The target is a PadR family transcriptional regulator from Paludibaculum.

Target sequence: MPPQNSAQTALDLLILTLLDRRGPLHGYAIANFIEDLSDEALKVEEGSLYPALHRMEEKGWVAAEWTITGSKRRARQYSITHGGQSQLSAETQRWAGFSLGVARVLQQA

Starting antibody Fv, numbered sequentially along each chain: VH: QVQLKESGPDLVQPSQTLSLTCTVSGFSLIDYNDHWVRQPPGKGLEWVGTLFYDGETDYNSALKSRLSISRDTSKNQVFLKLSSLETEDTAMYYCTRTEFDEDTDADRTYWGQGTSVTVSS VL: DIQMTQTTSSLSASLGDRVTFSCRASQDVRYMLNWYQQKPDGTVKLLIFYSRNLQSGVPSRFSGSGSGTDYSLTIANLEQEDFATYFCQQDKKIPLTFGSGTKLEIK

Predicted structure:
Amino acid sequence: MPPQNSAQTALDLLILTLLDRRGPLHGYAIANFIEDLSDEALKVEEGSLYPALHRMEEKGWVAAEWTITGSKRRARQYSITHGGQSQLSAETQRWAGFSLGVARVLQQA
Amino acid sequence: QVQLKESGPDLVQPSQTLSLTCTVSGFSLIDYNDHWVRQPPGKGLEWVGTLFYDGETDYNSALKSRLSISRDTSKNQVFLKLSSLETEDTAMYYCTRTEFDEDTDADRTYWGQGTSVTVSS
Amino acid sequence: DIQMTQTTSSLSASLGDRVTFSCRASQDVRYMLNWYQQKPDGTVKLLIFYSRNLQSGVPSRFSGSGSGTDYSLTIANLEQEDFATYFCQQDKKIPLTFGSGTKLEIK
């Protein structure tokens, strides 16, 4: 299988990291955390977020369920699966290598 | 697209019961909660109560003993009844509807234009 | 109950300015924070849901930010229609509660 492009891999990595470290989250909470933790450097649009979550659900990396919030509204909550934890470990290593490679080119060019 | 309009009397006397109707035009194809919110003159917005998608209600604790919220889904109407009126119940009354998107966490919240109610002898 | 505080009751600004509205919650609302616009005729509409997400049809000059207990609404490049009162509201738990509002007035 051809690998995902780096932009999709980056978003997937961020989502899986948040779900692994923070536990289950609603989609807009994921987007808010990414923007806050990156000090607004990364913007996560609804048009990118929900397709990524859907794709990751199809791949078995996240699971989604309806929950009832404290204000008694229904909201879709996402959690990382065992398969998602394996993917997170693998992609973290690939990203570290990729980032180092990019940094070396920028330094040595 | 959903539109809401409040109707009812604009002048009522203390001790009477306020009856307001929220008429919703447009059809909600997804689950929703309906709310009543009021704004006394020169003051902020105050939540009155909510009628949830499952038919349950929850009311502002200060109003709970005098308050009833109900709906007629066949007519797409929401009702507010507030008994034993006091002059402090004078306010602009709004109905609102929050729809829950099945594909995202997005809320779609619609507000009526509001109806002014004065409680005065 | 979660108290919502908007300490500034009014702001004055000119067309084209950038203004920021502040809102503080008495406890963590976990991004469950909405912003509403109330026009002088009493009309209210949702601008921002879940701290920073624009409601459909709201211009991109509106933006939201914040986390935990502290949230902000920013309007860049003010236009005539933006002179109104702005309320925050928490959606974390019942009872739903609103800030007292900040009125934006033309200078």

All structures and binding effects here are model predictions, not experimental findings.

## Mutant 1: H:D101T, L:Y31E, L:N53D

These changes span the binder's heavy (H:) and light (L:) chains; target residues carry no prefix. H:Asp101 grazes Trp66, and L:Asn53 rests against Tyr28. L:Tyr31 lies against Asn32, Phe33 and Asp36, hydrogen bonding to the last.

In silico, affinity declines sharply relative to the parent sequence, the best design so far. No reliable pose emerges to explain why, though putting glutamate beside acidic Asp36 is one suspect.

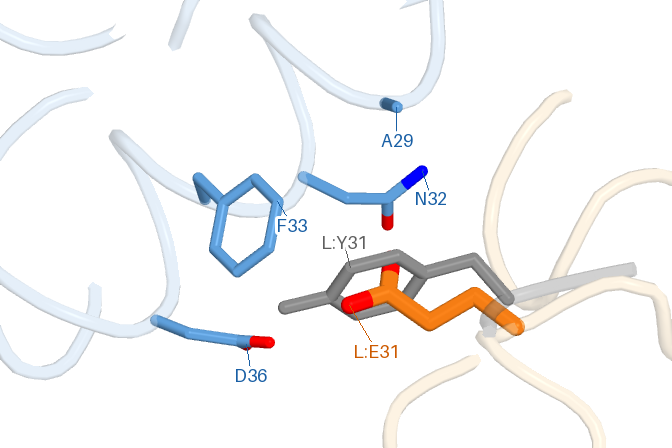
L:Y31E overlaid on the parent's pose near Asn32, Phe33 and Asp36, with the old side chain gray, the new one orange and target residues blue. Dashes in these pictures mark polar contacts in a single prediction; only those that persist from model to model count as bonds in the text.

## Mutant 2: H:D31L

H:Asp31, in CDR-H1, forms a salt bridge with Arg74. For this binder, leucine is predicted to be roughly binding-neutral, so the parent sequence stays. Leucine leans against Arg74, and that packing may offset the lost charge pair here.

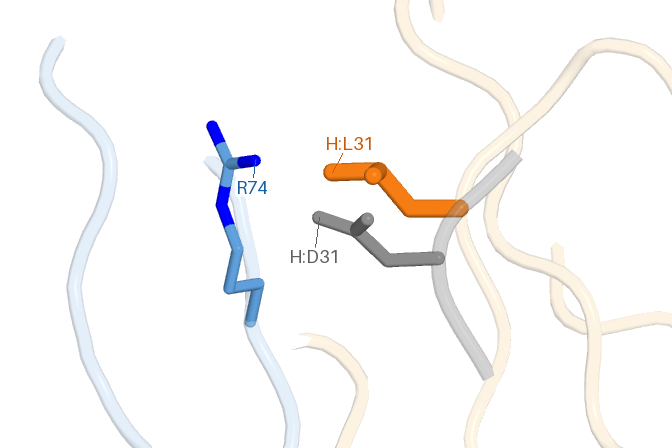
H:D31L beside Arg74.

## Mutant 3: L:Y31R

This time L:Tyr31, the ring against Asn32, Phe33 and Asp36, changes alone. After L:Y31R, computed affinity is far lower. The complex cannot be placed with confidence, but the result suggests that a charge complementary to Asp36 cannot replace the ring's fit.

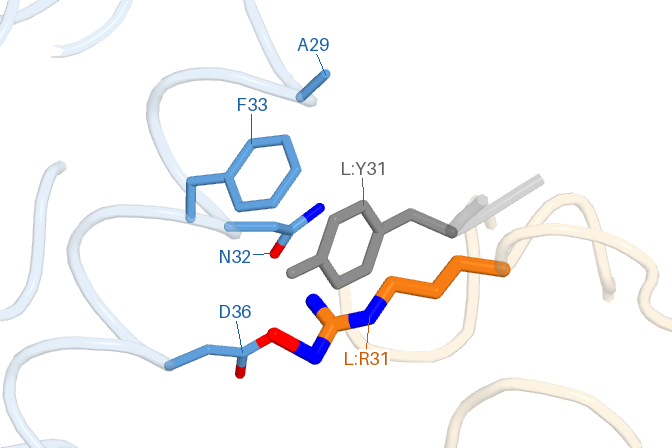
L:Y31R with Ala29, Asn32, Phe33 and Asp36.

## Mutant 4: L:F49G

L:Phe49 is a framework residue touching Tyr28. As a result of its change to glycine, predicted affinity is gained, and this mutant becomes the parent sequence.

Glycine makes no lasting target contact, while L:Arg52 now presses against Asp36. Removing the bulky ring may let neighboring CDR-L2 settle more comfortably against the target helix.

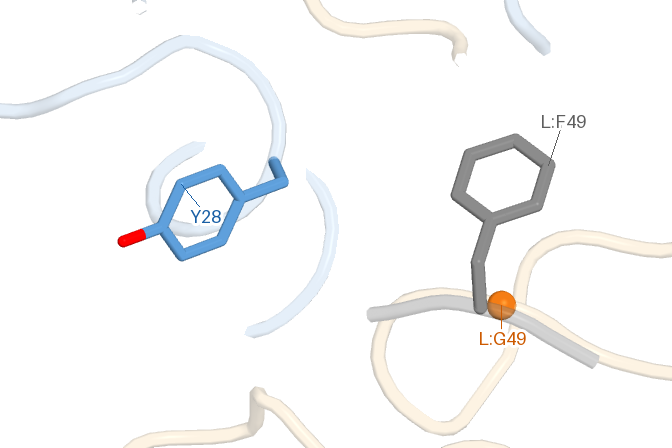
L:F49G beside Tyr28.

## Mutant 5: L:M32D, L:S51A, L:N53R

L:Met32 sits against Tyr28, while L:Ser51 and L:Asn53 only brush Asn32 and Glu46, respectively. In this model, the trio appears to leave the binder better at binding the target, and all three carry forward.

L:Arg53 lies against Tyr28 and forms a salt bridge with Glu35. L:Asp32 skims Arg73, and L:Ala51 remains marginal. Adding a positive charge by an acidic patch is a plausible benefit, though no change is tested alone.

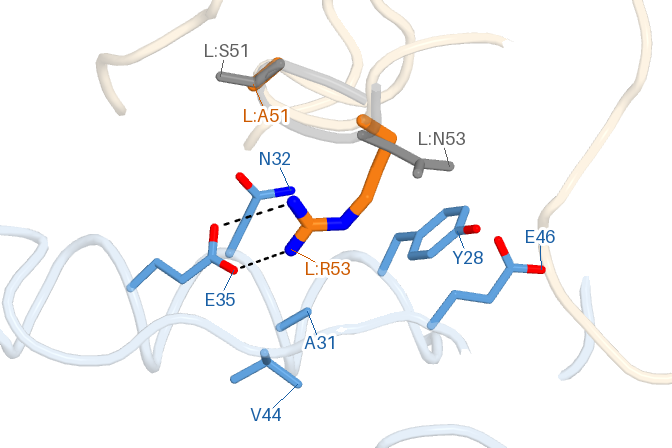
L:N53R and L:S51A near Tyr28, Asn32, Glu35 and Glu46.

## Mutant 6: H:F52L, H:D101R, L:Y31H

H:Phe52 rests on Lys72, H:Asp101 grazes Trp66, and L:Tyr31 covers Asn32, Phe33 and Asp36. In silico, this mutant's affinity falls below that of the parent sequence.

Both heavy-chain replacements keep their contacts. L:His31 still hydrogen bonds to Asp36 but packs only against Asn32, so reduced coverage by the smaller ring may contribute.

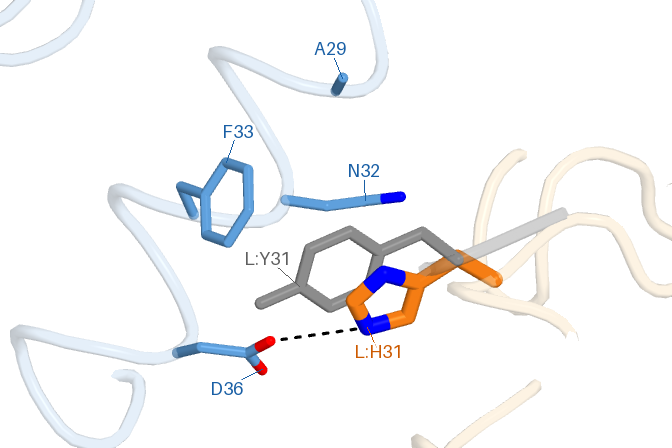
L:Y31H with Asn32, Phe33 and Asp36.

## Mutant 7: H:F52Y, H:D58E, H:D105E

H:Phe52 touches Lys72, and H:Asp58 has no stable target partner. H:Asp105, in CDR-H3, nestles against Tyr28 and hydrogen bonds to the backbone of Gly27 and Tyr28. Together, the changes are predicted to hinder binding.

H:Glu105 keeps those bonds and adds one to the Arg76 backbone. However, L:Arg53 trades Tyr28 and Glu35 for Glu46, and L:Lys92 loses its backbone bond to Ser71. The larger side chains may shift how the Fv sits.

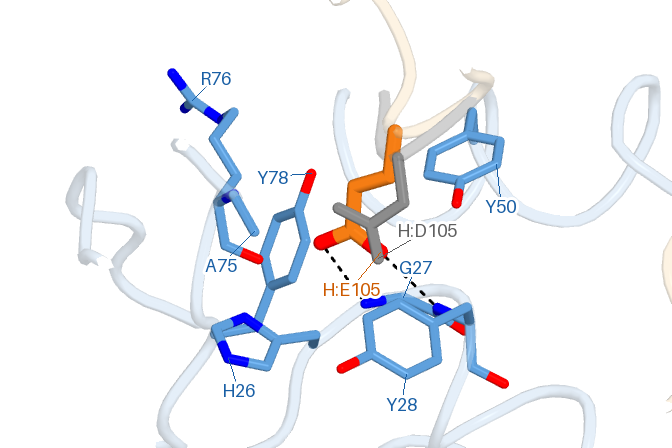
H:D105E among Gly27, Tyr28, Tyr50 and Arg76.

## Mutant 8: H:T104H, L:Y31F, L:D91L

H:Thr104 touches the target's Tyr50, L:Tyr31 hydrogen bonds to Asp36, and L:Asp91 bonds to Ser71 while pairing with Arg73. After these changes, modelled affinity is lower.

H:His104 adds contact with Tyr28, but L:Phe31 lacks the hydroxyl for Asp36, and L:Leu91 retains only a backbone bond to Ser71. The lost polar interactions probably outweigh the extra packing.

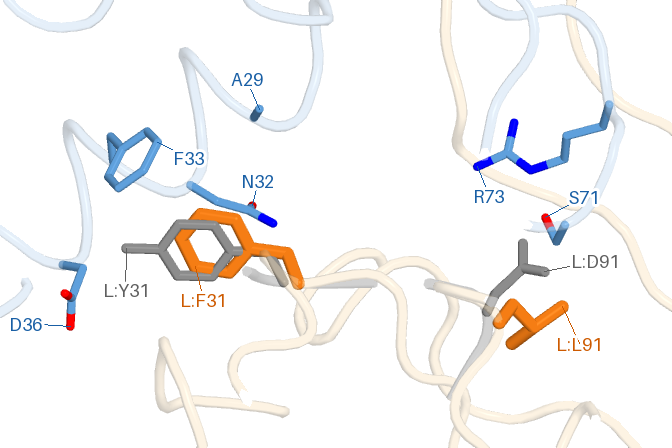
L:Y31F and L:D91L with Phe33, Asp36, Ser71 and Arg73.

## Mutant 9: H:Y53E, H:A106V, L:Y50I

H:Tyr53 lies against Ile68 and Arg74, and H:Ala106 against Tyr28. L:Tyr50 touches Tyr28 and Arg73, hydrogen bonding to the latter. As a result of the three changes, much predicted affinity is lost.

H:Glu53 gains a salt bridge to Arg74, but H:Val106 loses Tyr28 and L:Ile50 no longer reaches Arg73. Removing two aromatic rings and enlarging a small residue could each loosen the fit.

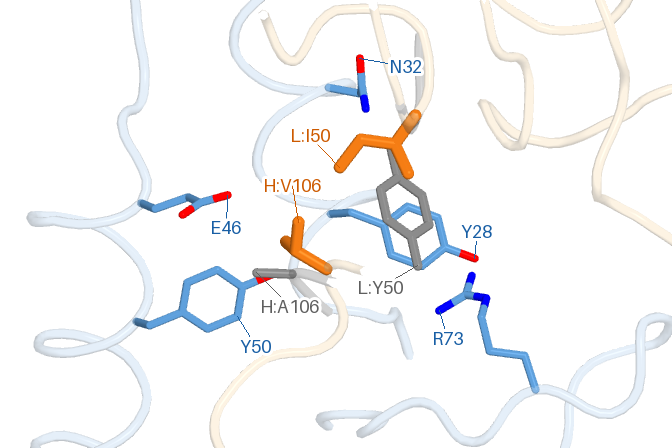
L:Y50I and H:A106V near the target's Tyr28, Glu46, Tyr50 and Arg73.

## Mutant 10: H:T98R

H:Thr98, at the start of CDR-H3, has no consistent contact with the target. In this model, arginine appears to make the Fv a better binder, and it joins the parent sequence.

H:Arg98 lies against Arg73 despite their like charges. Nearby, H:Phe100 gains contact with Arg74, and H:Glu102 with Ala75 and Arg76, although H:Asp105 loses its bond to Gly27. The benefit may come from reseating the loop along this target strand.

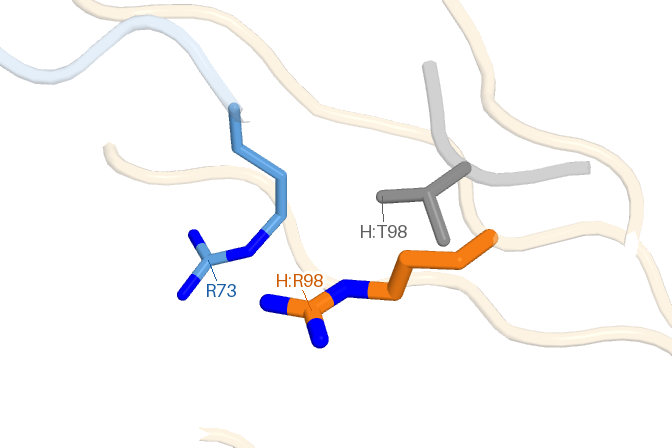
H:T98R beside Arg73.

## Mutant 11: H:D54S, L:R30H, L:D91R

H:Asp54 skims Lys72, and L:Arg30 brushes Leu25 and Tyr28. L:Asp91 holds Ser71 and Arg73. In silico, affinity drops far below that of the parent sequence.

H:Ser54 and L:His30 make little or no contact. L:Arg91 loses the Ser71 bonds and the salt bridge, and H:Arg98 slips off Arg73. Swapping an acid for another arginine probably crowds this spot with positive charge.

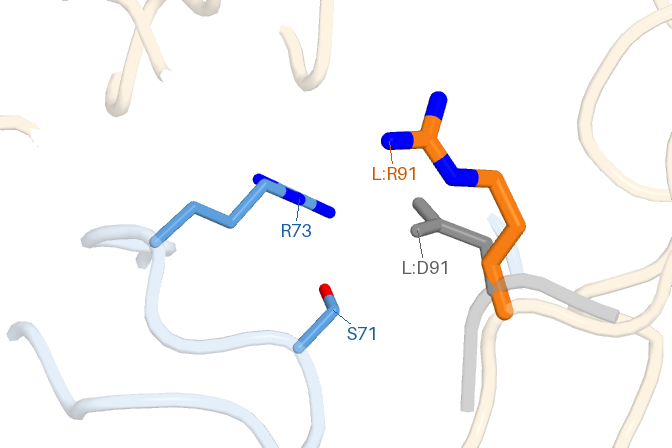
L:D91R with Ser71 and Arg73.

## Mutant 12: L:Y31R

In the current parent sequence, L:Tyr31 covers Ala29, Asn32 and Phe33 and hydrogen bonds to Asp36. For this binder too, arginine is predicted to hinder binding severely.

It forms a salt bridge with Asp36 but gives up Ala29 and Phe33, and L:Asp32 loses Tyr28. This helix surface seems to value aromatic packing over a charge pair.

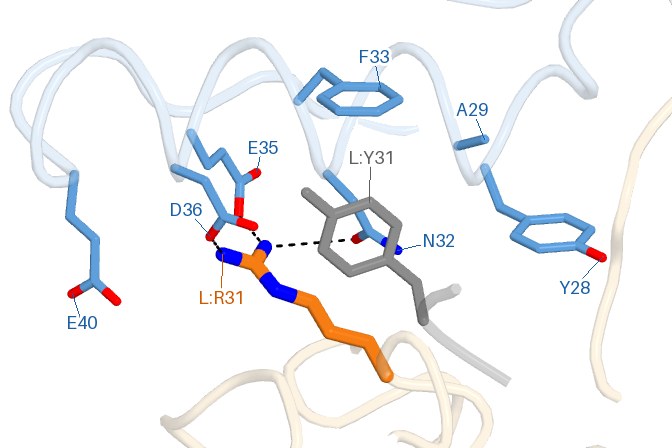
L:Y31R near Tyr28, Ala29, Asn32, Phe33 and Asp36.

## Mutant 13: L:R52K

L:Arg52 stretches across Asn32, Glu35 and Asp36, hydrogen bonding to Asn32 and pairing with Asp36 and Glu40. After the change to lysine, expected affinity is much lower.

Lysine forms salt bridges with Glu35, Asp36 and Glu40, but loses the Asn32 hydrogen bond and packs only against that residue. Arginine's flat, hydrogen-bonding guanidinium group likely matters beyond its charge.

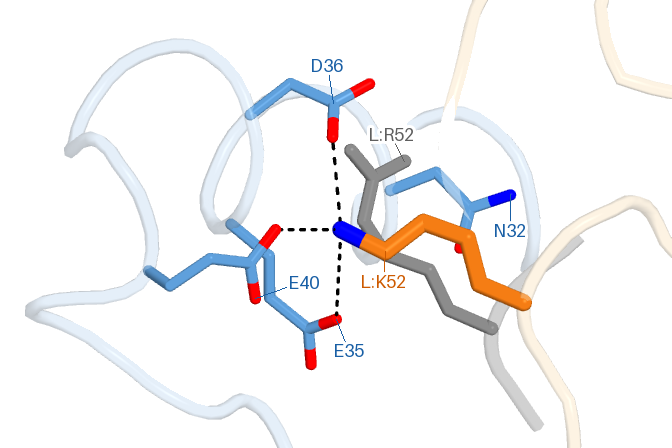
L:R52K among Asn32, Glu35, Asp36 and Glu40.

## Mutant 14: H:D31L

H:Asp31 still pairs with Arg74 when leucine is tried in this newer background. This time, predicted affinity is lost.

Leucine again rests against Arg74, but H:Glu102 lets go of Ala75 and Arg76. Those contacts arrived with H:T98R, which may explain why a once-neutral change now has a cost.

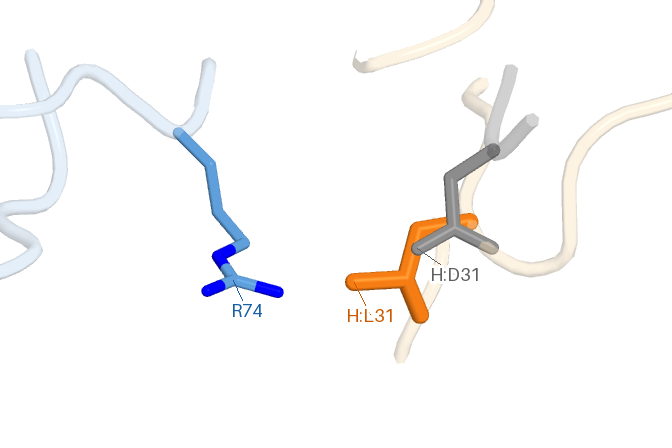
H:D31L next to Arg74.

## Mutant 15: H:F52E, H:T104Y, L:D91E

H:Phe52 rests on Lys72, the H:Thr104 backbone bonds to the target's Tyr50, and L:Asp91 engages Ser71 and Arg73. In this model, the changes appear to leave the Fv worse at binding.

H:Glu52 still touches Lys72, and H:Tyr104 moves to Tyr28. L:Glu91 keeps the salt bridge but loses the side-chain bond to Ser71, while H:Glu102 parts from Arg74. A looser grip on this strand may be responsible.

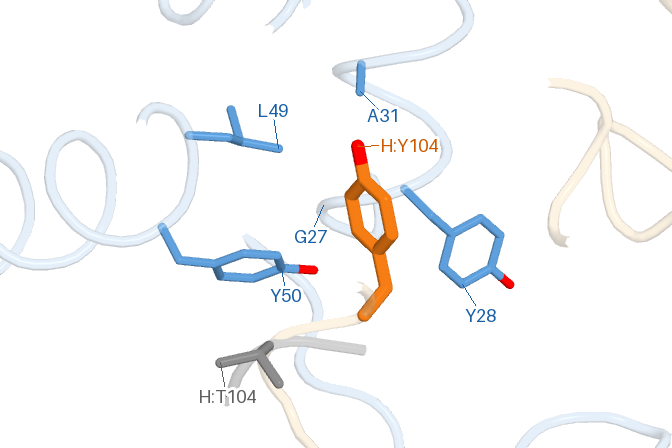
H:T104Y near the target's Gly27, Tyr28 and Tyr50.

## What this target wants

The best design is mutant 10, which combines L:F49G, L:M32D, L:S51A, L:N53R and H:T98R. It is predicted to bind far better than the starting Fv, with a confidently modelled interface.

Final sequence: VH: QVQLKESGPDLVQPSQTLSLTCTVSGFSLIDYNDHWVRQPPGKGLEWVGTLFYDGETDYNSALKSRLSISRDTSKNQVFLKLSSLETEDTAMYYCTRREFDEDTDADRTYWGQGTSVTVSS VL: DIQMTQTTSSLSASLGDRVTFSCRASQDVRYDLNWYQQKPDGTVKLLIGYARRLQSGVPSRFSGSGSGTDYSLTIANLEQEDFATYFCQQDKKIPLTFGSGTKLEIK

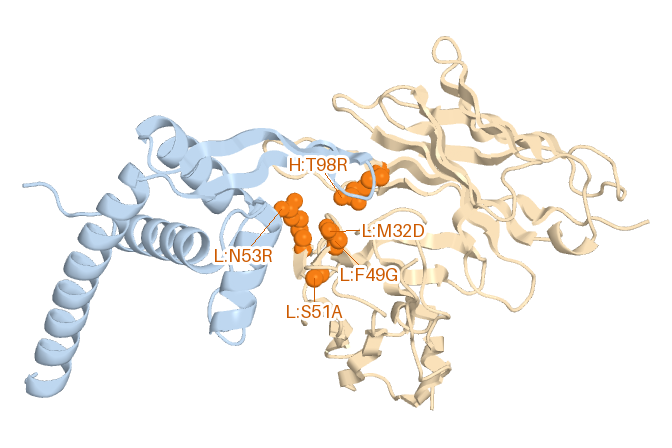
The final complex, with the target pale blue, the binder pale orange and side chains that differ from the start as orange spheres.

Along the target's Tyr28 to Asp36 helix, the predictions favor tyrosine at L:31, for packing plus a bond to Asp36, and arginine at L:52, facing Asn32 and the acidic patch. They prefer glycine to phenylalanine at L:49. Aspartate at L:32 and arginine at L:53, introduced together, end up paired with Arg73 and Glu46, respectively.

Along the basic stretch from Ser71 to Arg76, they favor arginine at H:98 amid acidic partners: H:Asp31 and H:Glu102 for Arg74, and L:Asp91 for Ser71 and Arg73. L:Tyr50 and H:Asp105, both against Tyr28, also look worth keeping, though the evidence for them and for L:Asp91 comes from combined changes, and H:Glu102 is never varied.

The predictions argue against a charged residue at L:31, lysine at L:52 and probably a positive charge at L:91. Matching charge is not enough when it sacrifices packing and hydrogen bonds.